Nanobody edits against a Hymenobacter STAS/SEC14 protein

The target is a STAS/SEC14 domain-containing protein from Hymenobacter, possibly just one domain of it.

Target sequence: MIPTPPLPLLQLTPRPDLGILMGRWGFQPGPAQLPAAYEELARVGLREKCCFWLQDIRRRTLNDPQTTQWLLTDFFPDMAAQLGARLCVAYLVGPDLHQQIVTGPAFAPIDSYTGQPFVVGFFGDEGEAISWLTAQQEAAHP

Starting nanobody: QVQLVESGGGLVQAGGSLRLSCAASGSISGIYLEGWYRQAPGKQRELVAAIIFGVIIEYADSVKGRFTLSRDNAKNTVYLQMNSLKPEDTAVYYCNVFKRRSYWGQGTQVTVSS

Here is the predicted structure of the unmutated complex.
Amino acid sequence: MIPTPPLPLLQLTPRPDLGILMGRWGFQPGPAQLPAAYEELARVGLREKCCFWLQDIRRRTLNDPQTTQWLLTDFFPDMAAQLGARLCVAYLVGPDLHQQIVTGPAFAPIDSYTGQPFVVGFFGDEGEAISWLTAQQEAAHP
Amino acid sequence: QVQLVESGGGLVQAGGSLRLSCAASGSISGIYLEGWYRQAPGKQRELVAAIIFGVIIEYADSVKGRFTLSRDNAKNTVYLQMNSLKPEDTAVYYCNVFKRRSYWGQGTQVTVSS
Repeated sequence: MIPTPPLPLLQLTPRPDLGILMGRWGFQPGPAQLPAAYEELARVGLREKCCFWLQDIRRRTLNDPQTTQWLLTDFFPDMAAQLGARLCVAYLVGPDLHQQIVTGPAFAPIDSYTGQPFVVGFFGDEGEAISWLTAQQEAAHP
Repeated sequence: QVQLVESGGGLVQAGGSLRLSCAASGSISGIYLEGWYRQAPGKQRELVAAIIFGVIIEYADSVKGRFTLSRDNAKNTVYLQMNSLKPEDTAVYYCNVFKRRSYWGQGTQVTVSS
């Protein structure tokens, strides 16, 4: 039996056919592992000039509240400013994490981001996440 | 921009101690992570110790119980106390700060002789 190689923390796949940057998260990181991943995400997002991100976190088991706050107050606003456009992030989540997000204070509902330089949505289905991002693209370029 | 000044490296015998310092200046509010990485010749840079959000401290398994990371908030300085040093701790040690991107010091050599 050949052992399966370990999953990378973050695998990034630009999809220019869809206008989306896809990120696949392989496991739940410790906080010290996150800076390198977010630096790479920022680098690729800026290189591709892409402000429509699908982030697959179905393999993650815990969202650290301090990191979440940093994303909402520092990372996402800074990315939007650098991209010169509103950042749209669709998270693809497993059922247990989705329940935690819906019942917890970590992220606001989609419509509460009105006027913010970014918007975050949570989806249990990849097709729904892509459809939502496509709708955001159409709204930005009617 | 963040500027980092490292100090405290040098040559020490196995079993000895060194204390590394990293003073940060510039735009230093909102820091995610502060800490130390090291790189031995022919090896990849590895995390040694980090403070996350000023409260969570992580250590590499190879240094747990021997190294202690601490912070002086008034001086914006992070210290790495390295005790019971081993020859395998020989490396260039880099101070690292992550705010929205990483900032690195120039590195300080630590050499542990047998």

The site is mostly helical, spanning the target's Pro31 to Glu39 and Asp64 to Gln82, and mixes nonpolar side chains with polar and acidic ones. Numbering runs sequentially along each chain rather than by an antibody scheme. All structures and outcomes here are computed, not measured. Edits are always to the binder, and each variant is compared with the working design, the best one so far.

1. In the binder's CDR2, Ile52 rests on the target's Pro31, and Phe53 on its Gln66, Thr67 and Trp70. Would I52M with F53N improve predicted binding? Result: No, a setback. Met52 adds target Gln66, but Asn53 keeps only that residue, and binder Tyr32 loses its hydrogen bond to the target's Pro31 backbone. Losing the ring's broad packing may be the cost.

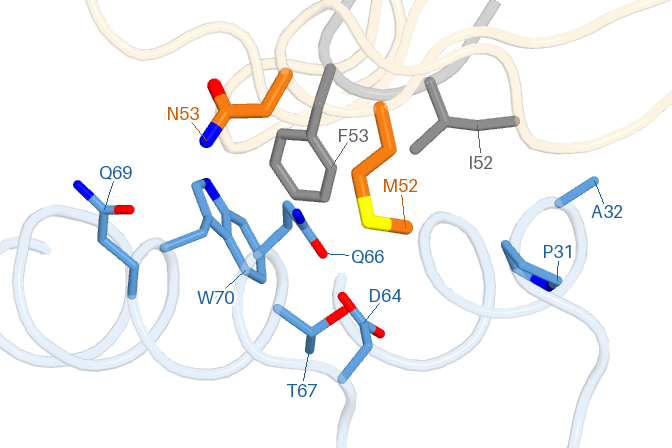
F53N and I52M near target Pro31, Gln66, Thr67 and Trp70, with old side chains gray, new ones orange and target residues blue. Each close-up shows one of several predicted models, with close polar atoms joined by dashes; the text goes by what most predictions agree on, which may be fewer bonds.

2. Val55 in CDR2 grazes target Gln66, while Arg100 in CDR3 forms salt bridges with target Asp74 and Asp78. Would the V55T, R100N variant be expected to bind less well? Result: No, better, and it becomes the working design. Thr55 stays peripheral, and Asn100 packs against and hydrogen-bonds to Asp78. A compact, neutral partner apparently suffices for this acid.

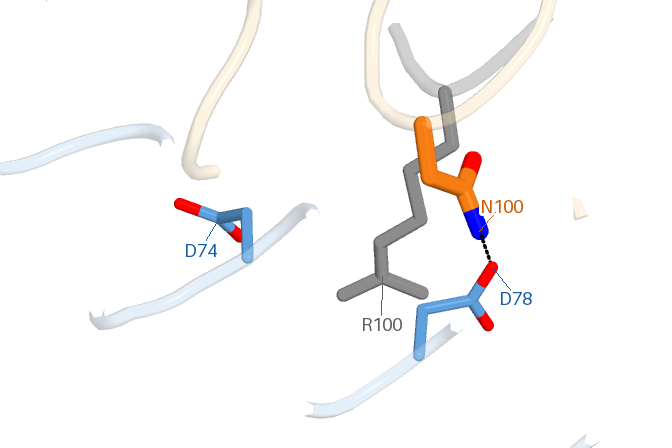
R100N beside target Asp74 and Asp78.

3. Binder Ile52 now touches target Pro31 and Ala32, while Ile56 has no lasting contact. Suppose I52V and I56S were introduced: what would happen to predicted binding? Result: It would likely improve, and both are kept. Val52 touches just Ala32, and Ser56 remains uninvolved. Binder Tyr32 trades target Leu34 for packing on Pro31 and a hydrogen bond to Thr67, perhaps because the smaller valine leaves it room.

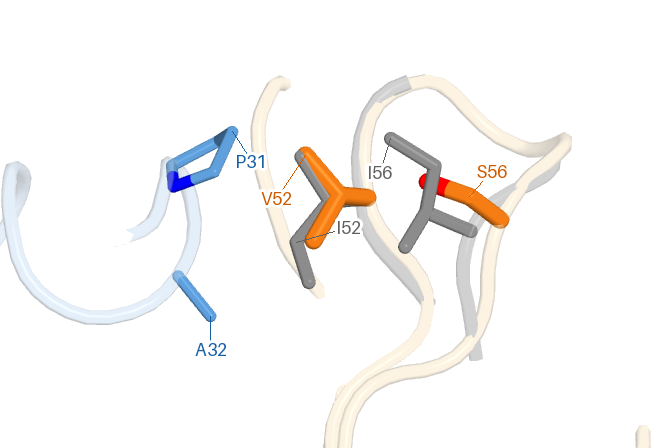
I52V and I56S with target Pro31 and Ala32.

4. Binder Phe53 covers target Gln66, Thr67 and Trp70, and Glu58 leans on target Ala32. Is predicted binding lower or higher after F53Y and E58S? Result: Much lower. Tyr53 holds only Gln66, and Ser58 hardly reaches Ala32. The added hydroxyl may displace the ring, though the shorter residue at 58 could also matter.

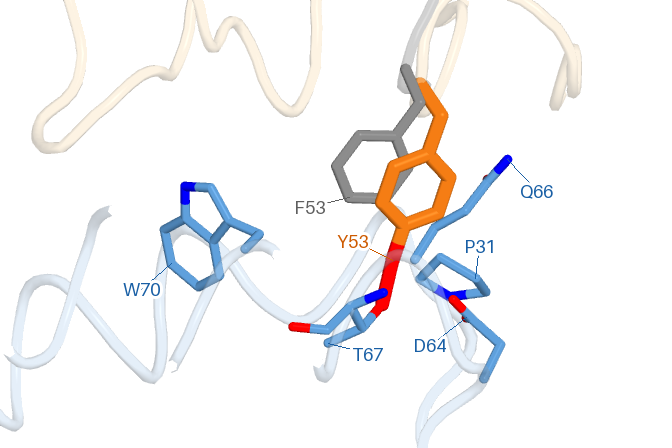
F53Y near target Gln66, Thr67 and Trp70.

5. Binder Glu58 meets target Ala32, and the backbone of Lys99 hydrogen-bonds to target Trp70. Should E58L with K99I be considered a predicted downgrade? Result: Yes, a large one. Ile99 keeps the bond, while Leu58 merely brushes target Pro31 and Ala32. Both edits replace a charge with a hydrophobic group that finds little to pack against, a plausible penalty.

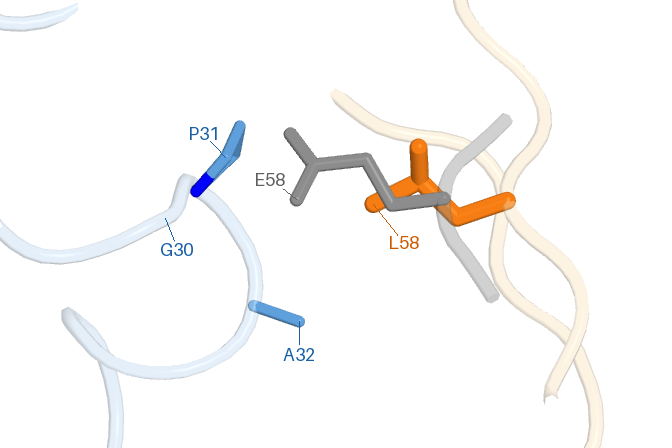
E58L near target Pro31 and Ala32.

6. In CDR3, Lys99 bonds through its backbone to target Trp70, and Ser102 through both backbone and side chain to target Glu39. Would adopting K99Y and S102N improve predicted binding? Result: No, a major setback. Those hydrogen bonds survive, and Asn102 packs on Glu39 while binder Phe98 loses it. Such small shifts do not explain the drop.

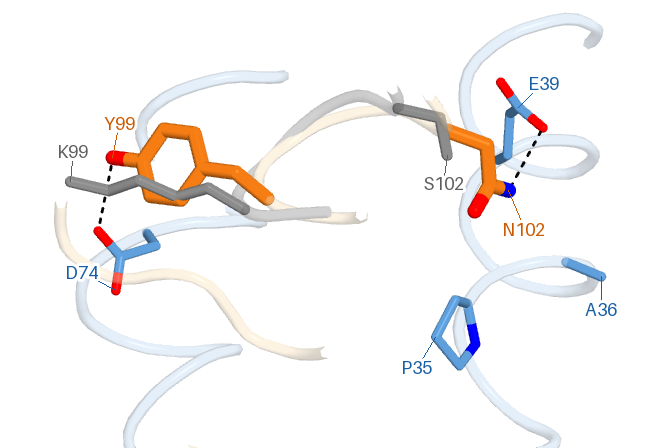
S102N and K99Y with target Glu39 and Asp74.

7. Binder Phe53 lies against target Gln66, Thr67 and Trp70, and Phe98 in CDR3 against target Pro35, Glu39 and Trp70. Would the F53N, F98Y variant be expected to bind less well? Result: Yes, far less well. Tyr98 keeps the same partners. Asn53 touches Gln66 and hydrogen-bonds to Thr67 but leaves Trp70, as does the backbone of binder Lys99. A new polar bond seems poor compensation.

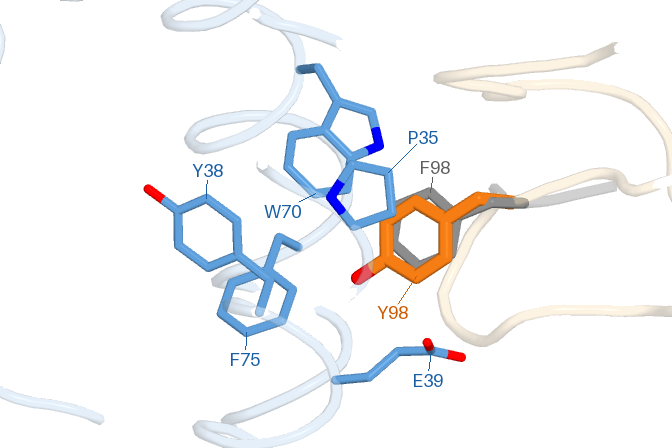
F98Y among target Pro35, Glu39 and Trp70.

8. Binder Phe53 spans target Gln66, Thr67 and Trp70, and Ser102 hydrogen-bonds to target Glu39. What would F53W with S102T do to predicted binding? Result: It would probably weaken sharply. Thr102 preserves the bonds, but Trp53 misses Thr67, and binder Tyr32 and Asn100 lose packing on target Pro31 and Asp78, respectively. The larger ring may shift the binder's seating.

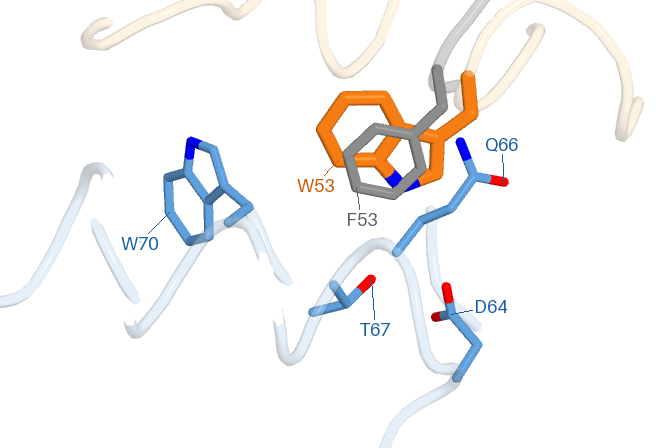
F53W near target Gln66, Thr67 and Trp70.

9. Tyr32 in CDR1 packs on target Pro31, Pro35, Thr67 and Trp70, hydrogen-bonding to Thr67 and the Pro31 backbone. Binder Ser102 bonds to target Glu39. Is modelled binding lower or higher after Y32M and S102N? Result: Far lower. Asn102 retains Glu39, and Met32 touches target Leu34, Pro35 and Trp70 but loses the tyrosine's hydrogen bonds. Nonpolar packing alone is probably not enough here.

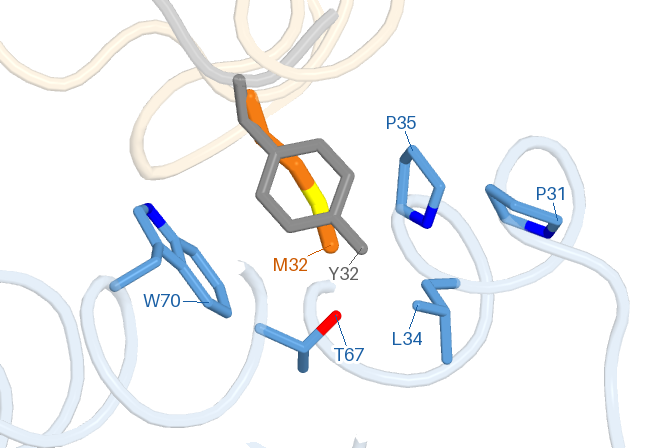
Y32M among target Pro31, Leu34, Pro35, Thr67 and Trp70.

10. Leu33 in CDR1 sits on target Ala32 and Pro35, and binder Ser102 bonds to target Glu39. Is L33W with S102T a predicted downgrade? Result: Yes, a severe one. Both new residues keep their partners, but binder Tyr32 loses its packing and bond with target Pro31, and Val52 leaves target Ala32. The bulky indole may crowd these neighbors.

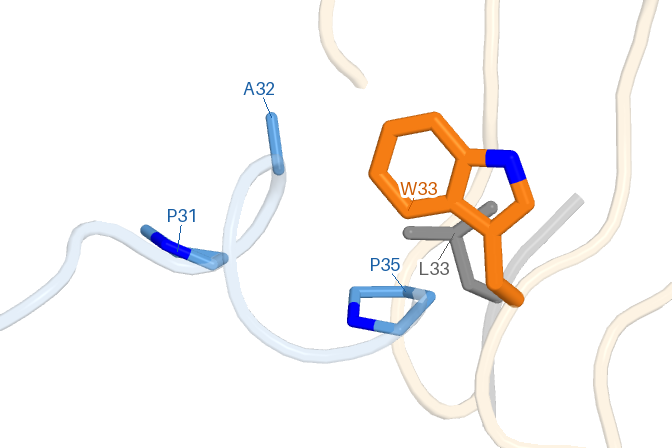
L33W beside target Pro31, Ala32 and Pro35.

11. Gly30 in CDR1 just skims target Asp74, while binder Phe53 contacts target Gln66, Thr67 and Trp70. Would switching to G30K and F53M improve predicted binding? Result: No, a large setback. Lys30 gains a salt bridge to Asp74, but Met53 reaches only Gln66. The charge pair may not repay the lost ring, or the loop may need glycine's flexibility.

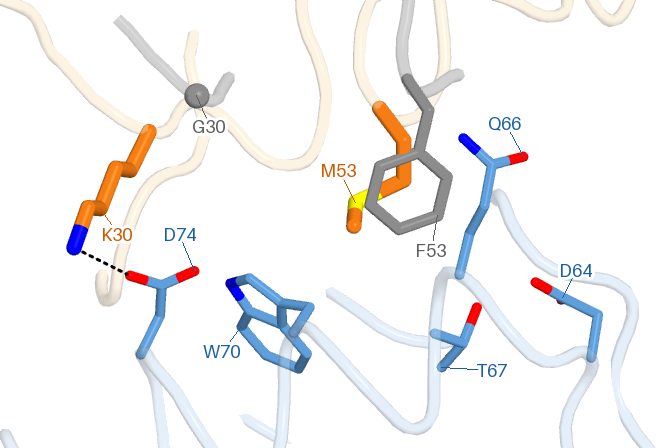
F53M and G30K with target Gln66, Thr67, Trp70 and Asp74.

12. Binder Leu33 packs on target Ala32 and Pro35, and Phe53 on target Gln66, Thr67 and Trp70. Would the L33T, F53Y variant be expected to bind less well? Result: Yes, much less well. Thr33 loses Ala32, and Tyr53 gives up Trp70 while hydrogen-bonding to Thr67. Again, added polar bonds appear not to offset lost nonpolar contact.

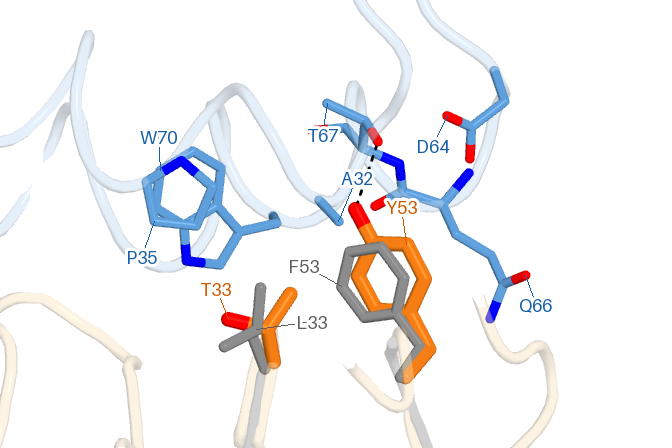
F53Y and L33T with target Ala32, Pro35, Thr67 and Trp70.

13. Ile31 in CDR1 makes no persistent contact, and binder Phe98 touches target Pro35, Glu39 and Trp70. If I31T and F98V were introduced, what would happen to predicted binding? Result: It would likely improve, and both are carried forward. Thr31 stays clear of the target, and Val98 retains Pro35 and Trp70. Binder Arg101 gains a salt bridge to target Asp78 and packs on Gln82, while Ser102 trades its backbone bond to Glu39 for packing. The smaller valine may let CDR3 settle, outweighing the contacts that binder Leu33 loses with Pro35 and Phe53 with Trp70.

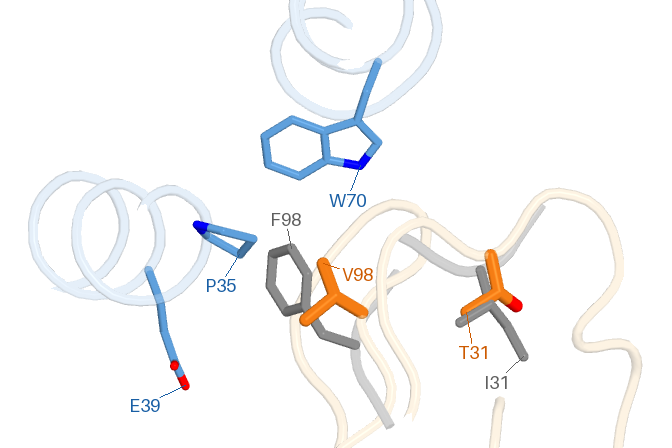
F98V and I31T with target Pro35, Glu39 and Trp70.

14. Binder Tyr32 bonds to target Pro31 and Thr67 and also packs on Pro35 and Trp70, while Glu58 now only grazes target Pro31 and Ala32. Is predicted binding lower or higher after Y32W and E58V? Result: Much lower. No reliable pose emerges, so the new contacts are unknown. Tryptophan lacks tyrosine's hydroxyl and may be too wide here.

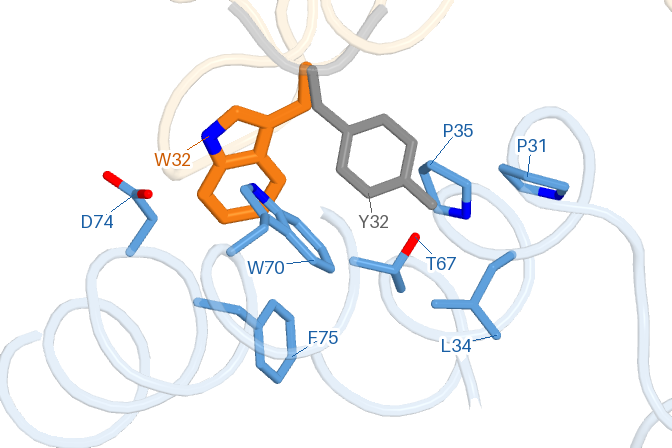
Y32W laid onto the working design's pose, near target Pro31, Pro35, Thr67 and Trp70.

15. Binder Tyr32 has those same contacts, and Ser102 packs against and bonds to target Glu39. Should Y32W with S102N count as a predicted downgrade? Result: Yes, a large one, again without a trustworthy pose. The shared Y32W is the natural suspect, though S102N also accompanied earlier losses.

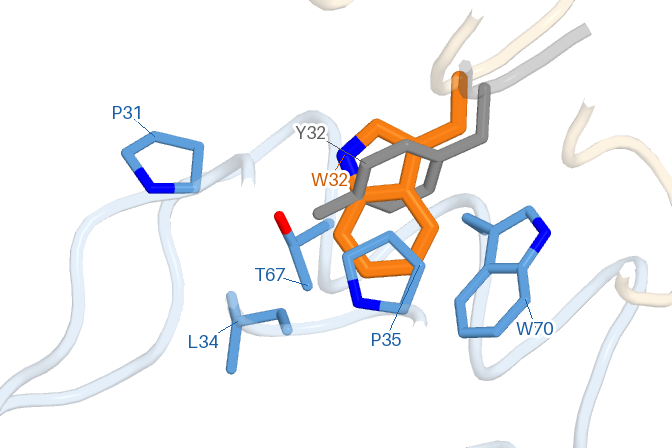
Y32W with target Pro31, Pro35, Thr67 and Trp70.

16. Binder Leu33 now rests on target Ala32, and Phe53 on target Gln66 and Thr67. Would taking L33I and F53Y improve predicted binding? Result: No, a major setback. The pose is too uncertain for contacts to explain it, but even conservative edits at these positions may disturb the fit.

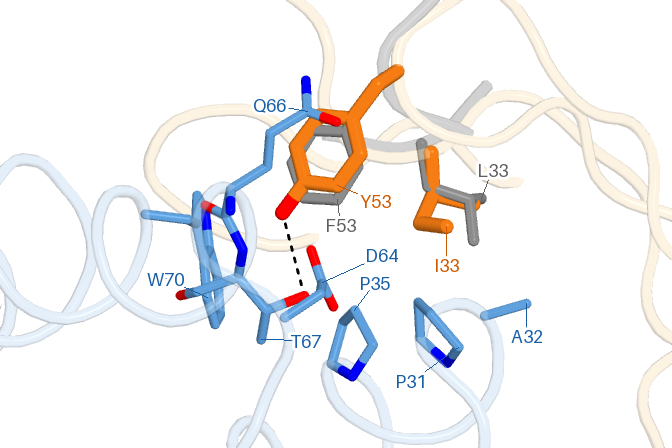
F53Y and L33I with target Ala32, Gln66 and Thr67.

The best design is variant 13, carrying I31T, I52V, V55T, I56S, F98V and R100N. It is predicted to bind far better than the start, with a confidently modelled interface.

Final sequence: QVQLVESGGGLVQAGGSLRLSCAASGSISGTYLEGWYRQAPGKQRELVAAIVFGTSIEYADSVKGRFTLSRDNAKNTVYLQMNSLKPEDTAVYYCNVVKNRSYWGQGTQVTVSS

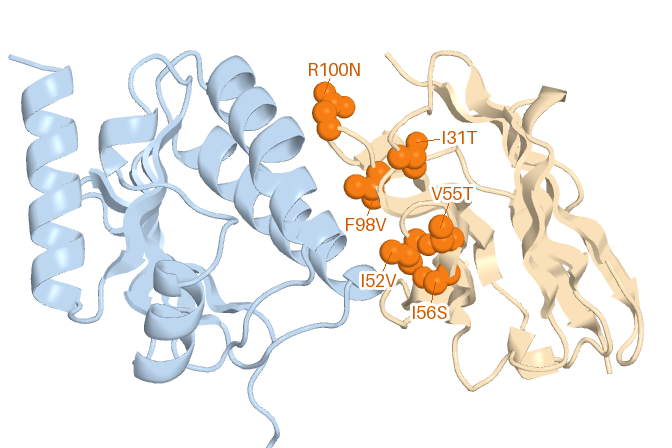
The final complex, with the target pale blue, the binder pale orange and changed side chains as orange spheres.

What does this target want from a binder? Edits came in pairs, so individual preferences are inferences. The predictions favor tyrosine at binder position 32, packing among target Pro31, Pro35, Thr67 and Trp70 while hydrogen-bonding to Pro31 and Thr67. They favor phenylalanine at 53 against target Gln66 and Thr67, and modest aliphatic side chains nearby: Leu33 and Val52 on target Ala32, and Val98 on target Pro35 and Trp70.

The target's acids suit polar partners. Binder Asn100 and Arg101 engage Asp78, and Ser102 and framework Trp104 engage Glu39, while the binder's Lys99 backbone bonds to Trp70. Small polar residues are accommodated at binder positions 31, 55 and 56, which make little or no contact.

The predictions argue against replacing binder Tyr32, Leu33 or Phe53, and give no support to changing Gly30, Glu58, Lys99 or Ser102. Above all, they discourage adding bulk around the nonpolar patch or trading its packing for an extra hydrogen bond or salt bridge.